Scientist: The target is an alpha-E domain-containing protein from Clostridia, possibly just one domain of it: MGIITLEKSDHLFWLGRYTERVHTTLKMYLKSSDRMIDSDPNYYAEYCKKIGITNIYGSRENFVKTYPFDESDPNSIISNLNRAYDNAIVMRDYIGTETMAYIQLAIDDIKTAERGDTPLADLMLAIDHILAFWGCVNDLIDDEQIRNIIKLGKGVERIDLYLSLNRCVSDIQKEYRRMKQFLAKSLMRYDESVLYTMDNMLSQYEFDYMNVRNLLRNLFVVSQ

The starting binder is a nanobody: QVQLVESGGGLVQAGGSLRLSCGASGTSPSFIYMGWYRQASGKQRELVASIRSSGRTNYADSVKGRFTISRDNAKNTVYLQMNSLKPEDTAVYYCKAEGYTLLGPIDYWGQGTQVTVSS

A model of the two together, with the target as the first chain:
């Protein structure tokens, strides 16, 4: 019921974007803790490059010790999750207490992991709570527009990350199709010429990933 | 156009108190983060205190126990209560707020207010 304001849609969109950013980067961090990474002391530098963050860590040991937990690092996992929570709090009347609480539980898991003896197990709990958050978005948010603005944020973030991670074309195309469904149901304003161009590029067997990233950034820049 | 406006600065004796406030002029978004930064002459700007929409606060070690940050969400206003002021607290104090557009996070800064603590 009712049209959501532009200001509120921005918070819902970035709630979705930051939650997905945390999910993807945390999964990659945990994958980096596998034995395959122990054989390459410079893999953490490639991780930073792939997710588009400045390498401020100096060593693998410092990266592993600090990246999930350092609230002073604007690119850390906890900092991004705090941003998701900040947007959830602003929008709490629209998403409900249970939906919001799962982000808080994921924050608590990361803090427990920093202090605890089983950090990998505790970080896996954070992933579980992020998945529960999406369950709440799908099942507990009755307003179709609100639900799909959050999901649009997820879709946009996932495409941007997949392009940066150099994922295969079919993965990008699949996420693009999902994102368009969320866009249609979100009733968000967007640049139709940008979407048309993206449709043409992403219908092809191959395309320039940088061009798609630039189009995606401009999709919500409404000209005039 | 959103403009942050600080008030409450001035000259005060060591040991005294000041209360800074900062609010947005015009139509403003709901801010997810508000904070106070300070810059002493010849020094880099540093975080003094911040408060998130969740109510979570963060303080520089040099002001812990003496300064208290708070916000009024209805007024979209942030306050800094500064007690037991020291000459080393002398600086220009800047208000910062973070909001969001669909293009990304955006920072808003005030023009600053001078706090001078005399011995």

How does it sit?

Colleague: The structures, like every verdict on binding, are computed rather than measured. Numbering runs sequentially along each chain, not by an antibody scheme.

In CDR1, P29 rests on target E7, S30's backbone hydrogen-bonds to target E7 and H11, and I32 touches target D86. In CDR2, R52 forms a salt bridge with that aspartate, S53 bonds to its backbone, and S54 meets target Y85. In CDR3, Y100 lies against target W14, Y18 and N87, while residues 101 to 103 reach target D10, W14 and a hydrophobic patch.

Scientist: What do S30K, S54T and P105L do together?

Colleague: Predicted binding is reduced. The serines contact target E7, H11 and Y85, while P105 only grazes target Y18. The variant has no reliable placement, so I can't single out an edit.

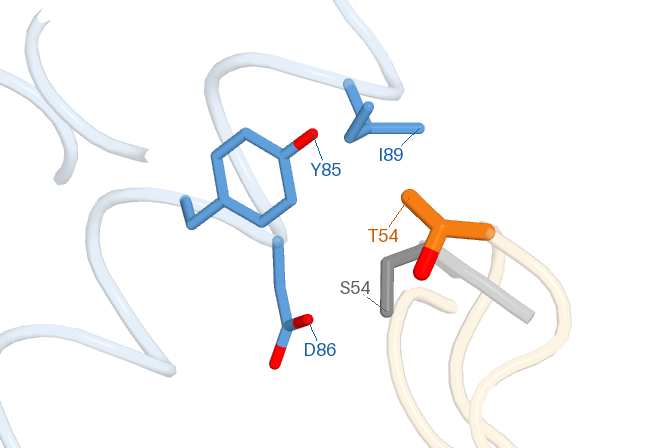
S54T overlaid on the parent's pose near target Y85, D86 and I89, with the old side chain gray, the new orange and target residues blue. Throughout, dashed lines are the polar contacts of just the one model drawn; the text counts only contacts that most of the models share.

Scientist: And R56S, L102A and I106V?

Colleague: Computed binding goes up, making this the parent, the design that edits build on. R56S gives up a salt bridge to target E71 but removes a like charge near target K111. A102 loses leucine's packing on target D10, F13, M188 and F220, while its backbone bonds to W14 as well as D10. Residue 106 has no steady contact either way, and S30 loses its bond to target H11. This step alone can't divide the credit.

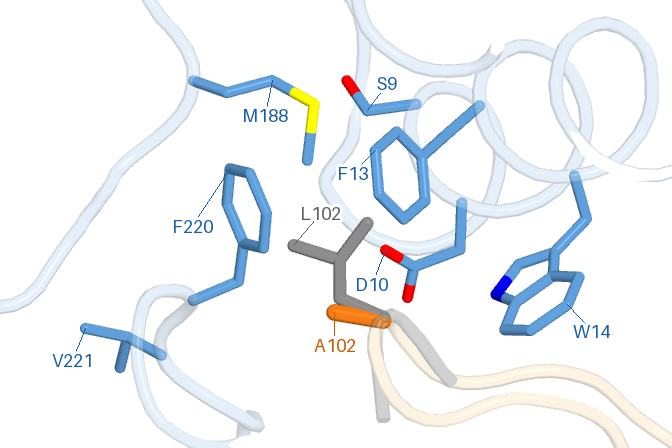
L102A among target D10, F13, W14 and F220.

Scientist: What about S54I?

Colleague: It reduces predicted binding. Serine fits against target Y85, whereas isoleucine leaves the pose uncertain. A branched side chain may crowd this spot.

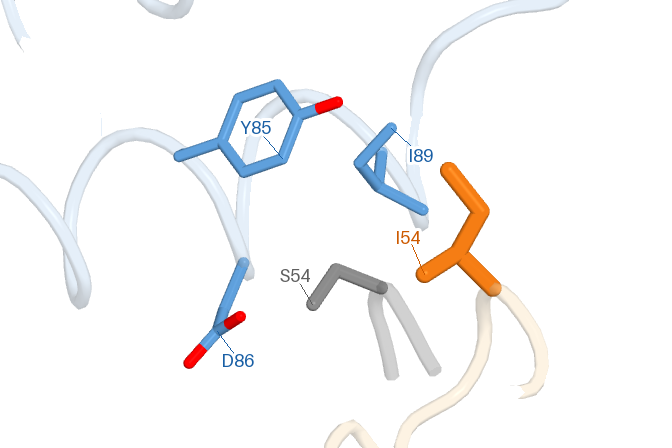
S54I beside target Y85, D86 and I89.

Scientist: How does I32K fare?

Colleague: Computed binding drops sharply, with no dependable pose. Isoleucine sits against target D86, and although lysine offers an opposite charge, it may be too long or too costly to bury.

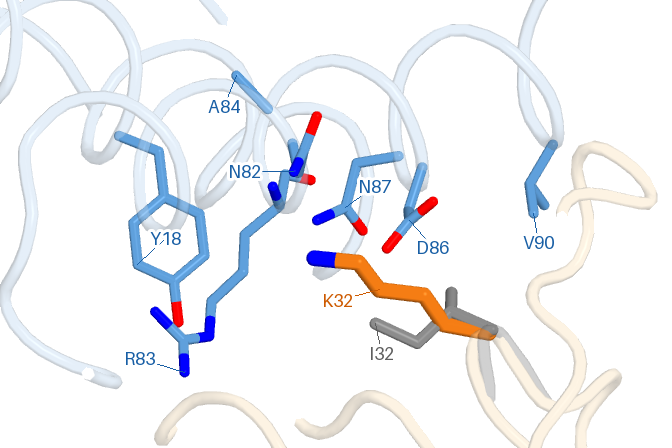
I32K overlaid on the parent's pose near target D86 and N87.

Scientist: And T101Y?

Colleague: Predicted binding is greatly reduced. T101 bonds through its backbone to target W14. The variant can't be placed confidently, perhaps because the ring disturbs CDR3's fit.

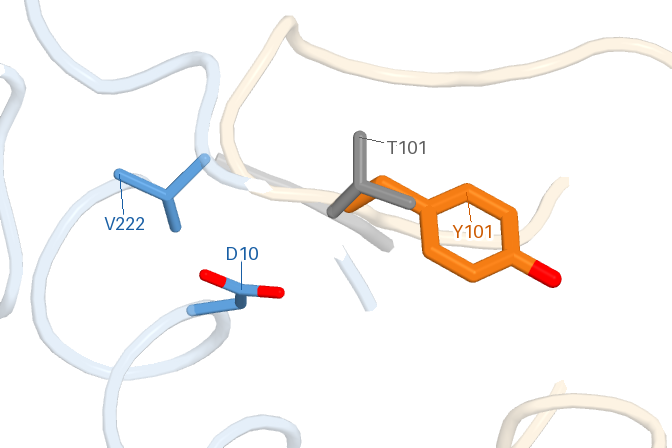
T101Y with target D10 and V222.

Scientist: What comes of S53I?

Colleague: Predicted binding improves, and the edit is kept. A hydrogen bond to target D86's backbone gives way to packing on D86 and I89. That nonpolar contact seems worth the trade, even though Y100 also loses its bond to target Y18.

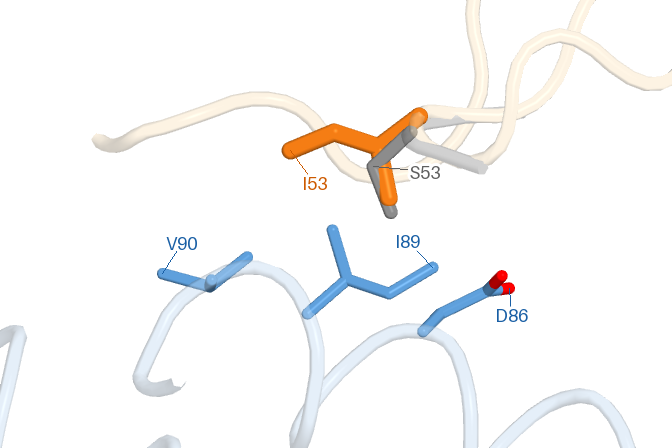
S53I beside target D86, I89 and V90.

Scientist: Next, S30R, R52L and L103Y?

Colleague: Computed binding goes far down, and no trustworthy pose emerges. In the parent, these positions engage target E7, D86 and V221, respectively. Leucine can't make R52's salt bridge, a plausible cost, though either other edit could contribute.

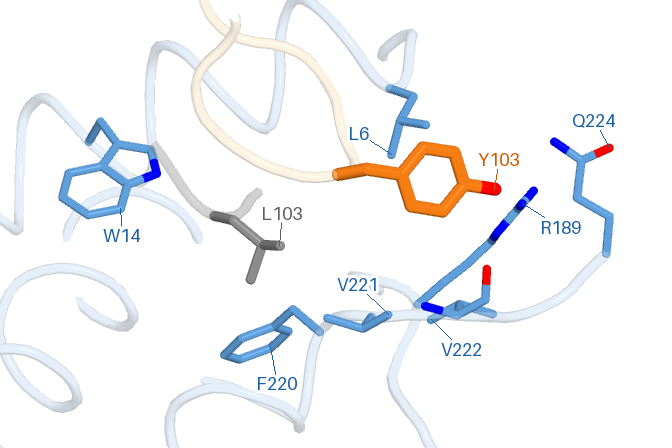
L103Y overlaid on the parent's pose near target F220, V221 and V222.

Scientist: What about S28I, A102L and V106I?

Colleague: Together they reduce predicted binding. Positions 28 and 106 make no lasting contact before or after. L102 regains the hydrophobic patch but loses its backbone bond to target D10, possibly a poor exchange, though its effect isn't isolated here.

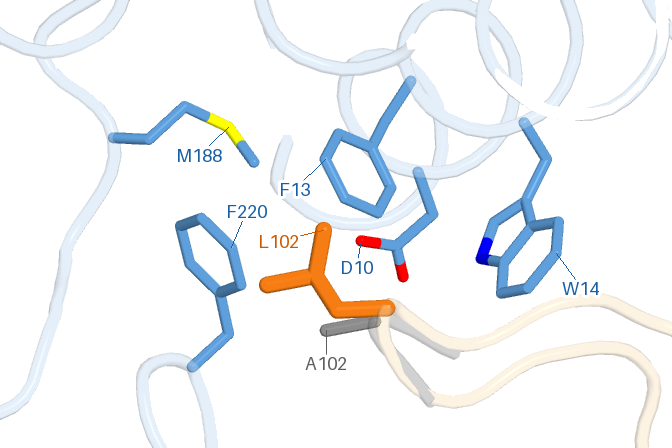
A102L among target D10, F13, M188 and F220.

Scientist: And R52T, I53R and Y100E?

Colleague: Computed binding goes down, and the nanobody sits differently. T52 loses the salt bridge to target D86, and R53 moves to target S72 and P74. E100 pairs with target R21 and touches Y18 and R83, abandoning tyrosine's contacts with H11, W14 and N87. The new contacts apparently don't compensate.

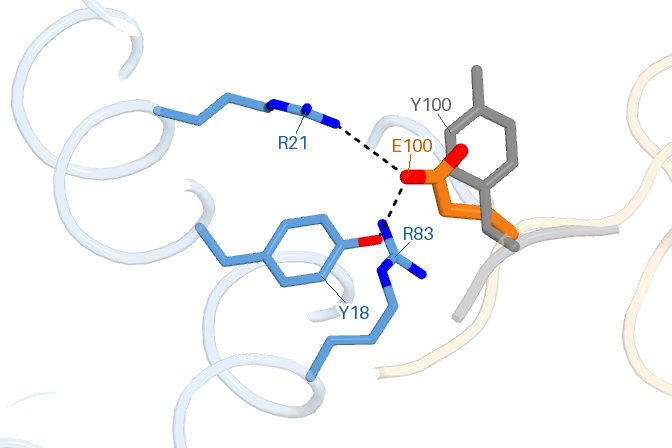
Y100E near target Y18, R21 and R83, with the old binder overlaid on the new pose.

Scientist: What does A102L do alone?

Colleague: Predicted binding is reduced. Leucine covers the hydrophobic patch and keeps both backbone bonds, but P29 loses contact with target E7. The extra bulk may shift how the binder settles.

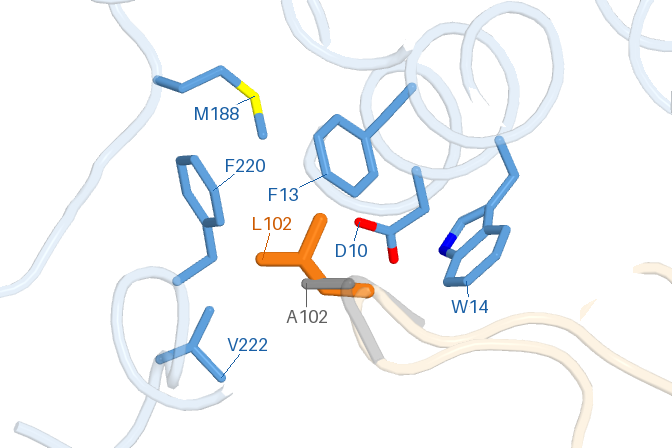
A102L beside target F13, W14, M188 and F220.

Scientist: How about T101H?

Colleague: Computed binding falls. The backbone bond to target W14 survives, and R52 gains packing on target D86, so the contacts don't explain the loss.

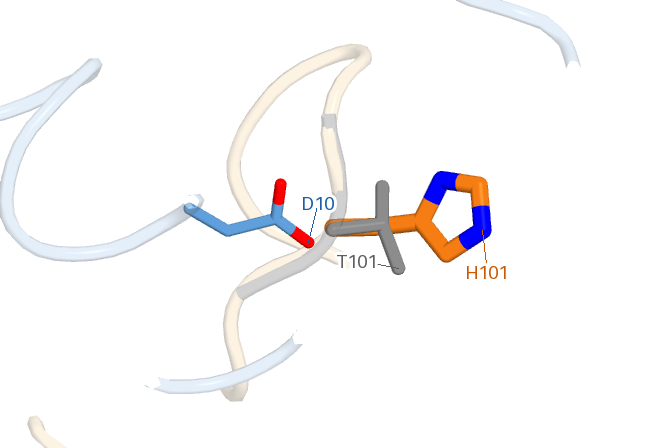
T101H beside target D10.

Scientist: And I53N?

Colleague: That step reduces predicted binding. Asparagine still touches target I89 but no longer D86, supporting the idea that this position prefers nonpolar packing.

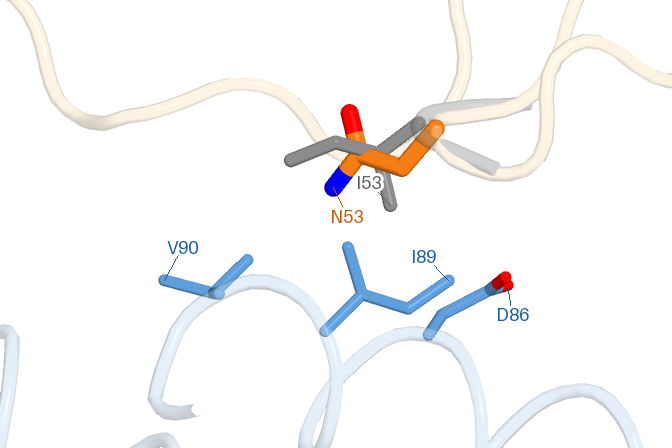
I53N with target D86, I89 and V90.

Scientist: What happens with Y33L?

Colleague: Computed binding rises, giving a new parent. Neither residue at this CDR1 position steadily touches the target, but R52 gains packing on target D86. The benefit may be indirect, through how the loops sit.

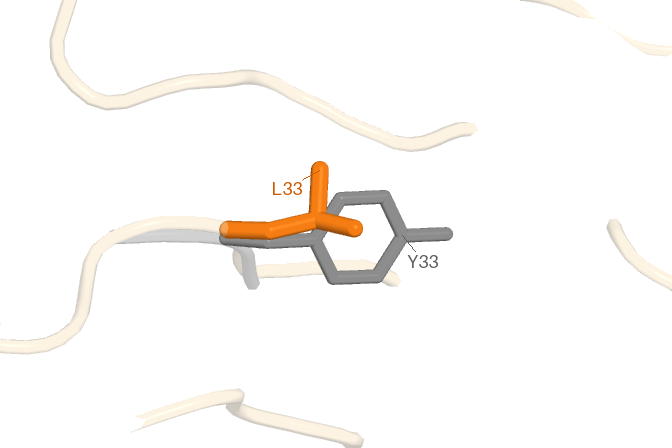
Y33L, with no target residue close enough to draw.

Scientist: Then R52K, Y100W and A102F?

Colleague: Predicted binding is much reduced, and the placement becomes uncertain. The edits alter the salt bridge partner of target D86, the ring against target W14 and Y18, and the small residue beside target D10. Shorter reach or added bulk could be responsible.

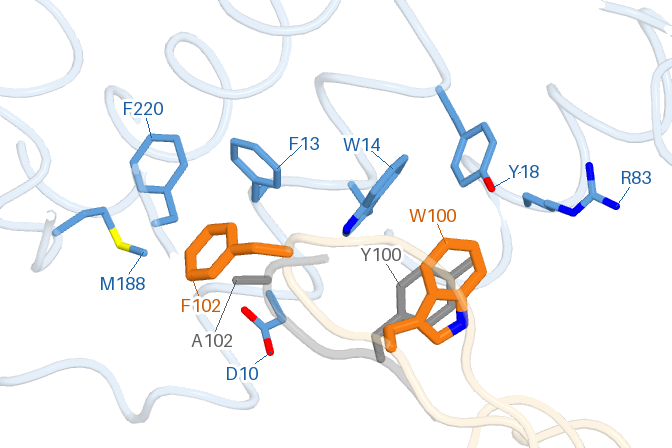
Y100W and A102F among target D10, W14, Y18 and F220.

Scientist: And A102L on this parent, with L33 present?

Colleague: Computed binding goes down again. Leucine adds its packing but loses the backbone bond to target D10. That bond survives in the other lone leucine edit, so bulk seems the likelier common cause.

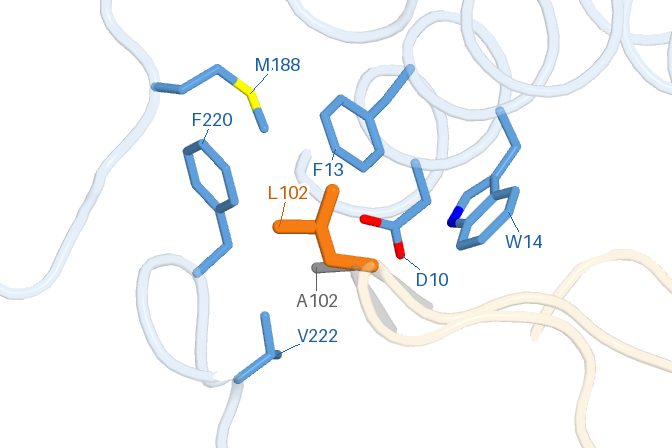
A102L near target D10, F13, W14 and F220.

Scientist: What does I32T do?

Colleague: Predicted binding improves greatly, and the edit carries forward. Threonine stays against target D86 but leaves H11. R52 gains contact with target N82, while binder E98 comes near D86, normally an unfavorable pairing of like charges. A small, neutral, polar residue may suit this acidic spot, though the contacts don't fully explain so large a gain.

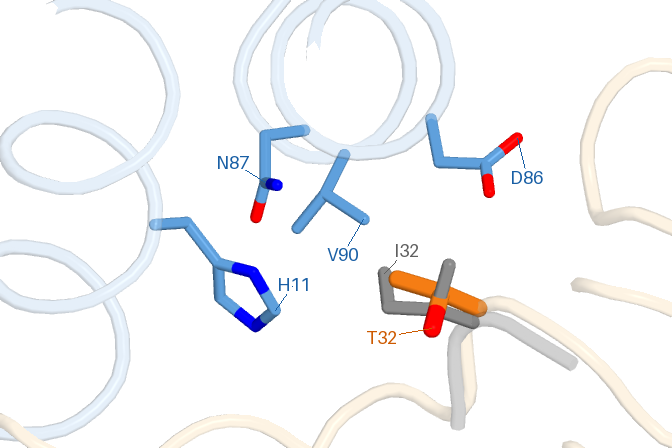
I32T among target H11, D86, N87 and V90.

Scientist: And A102V?

Colleague: Predicted binding is essentially unchanged, so alanine stays. Valine keeps both backbone bonds and the contact alanine now has with target F220, adding F13 and V222. L103 shifts from target V221 to V222. A little extra bulk seems tolerated but unrewarded.

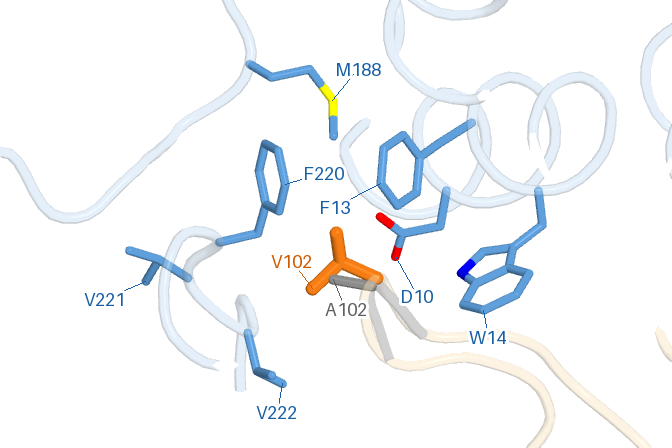
A102V beside target F13, F220, V221 and V222.

Scientist: Which design is best overall?

Colleague: The one carrying I32T, Y33L, S53I, R56S, L102A and I106V, with a confidently modelled interface and predicted binding far above the start: QVQLVESGGGLVQAGGSLRLSCGASGTSPSFTLMGWYRQASGKQRELVASIRISGSTNYADSVKGRFTISRDNAKNTVYLQMNSLKPEDTAVYYCKAEGYTALGPVDYWGQGTQVTVSS

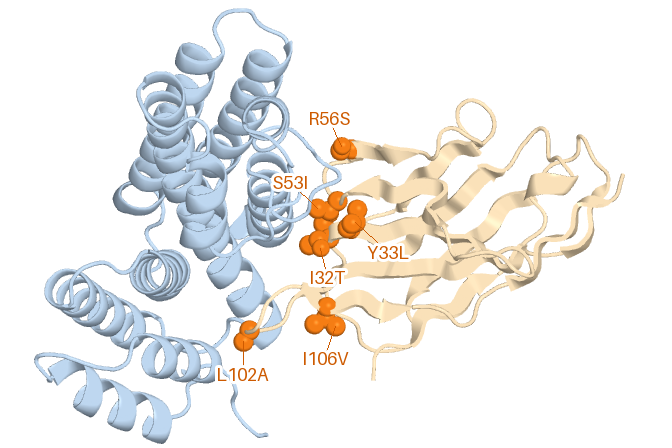
The final complex, target pale blue and binder pale orange, with side chains that differ from the start as orange spheres.

Scientist: So what does this target want from a binder?

Colleague: The predictions favor surrounding target D86 with a small polar threonine at 32, a salt-bridging arginine at 52 and a nonpolar isoleucine at 53 that also reaches target I89. Leucine is preferred to tyrosine at 33, and serine suits 54 beside target Y85. P29 and S30 hold target E7.

In CDR3, the favored design lays Y100 against target H11, W14, Y18 and N87, bonds to target D10 and W14 through the backbone of T101 and a small residue at 102, and rests L103 on target V221. The case for keeping S30, R52, Y100 and L103 is less direct, since they change only in combinations.

The predictions argue against lysine at 32, asparagine at 53, isoleucine at 54, rings at 101 and leucine at 102, even though that leucine touches more of the target.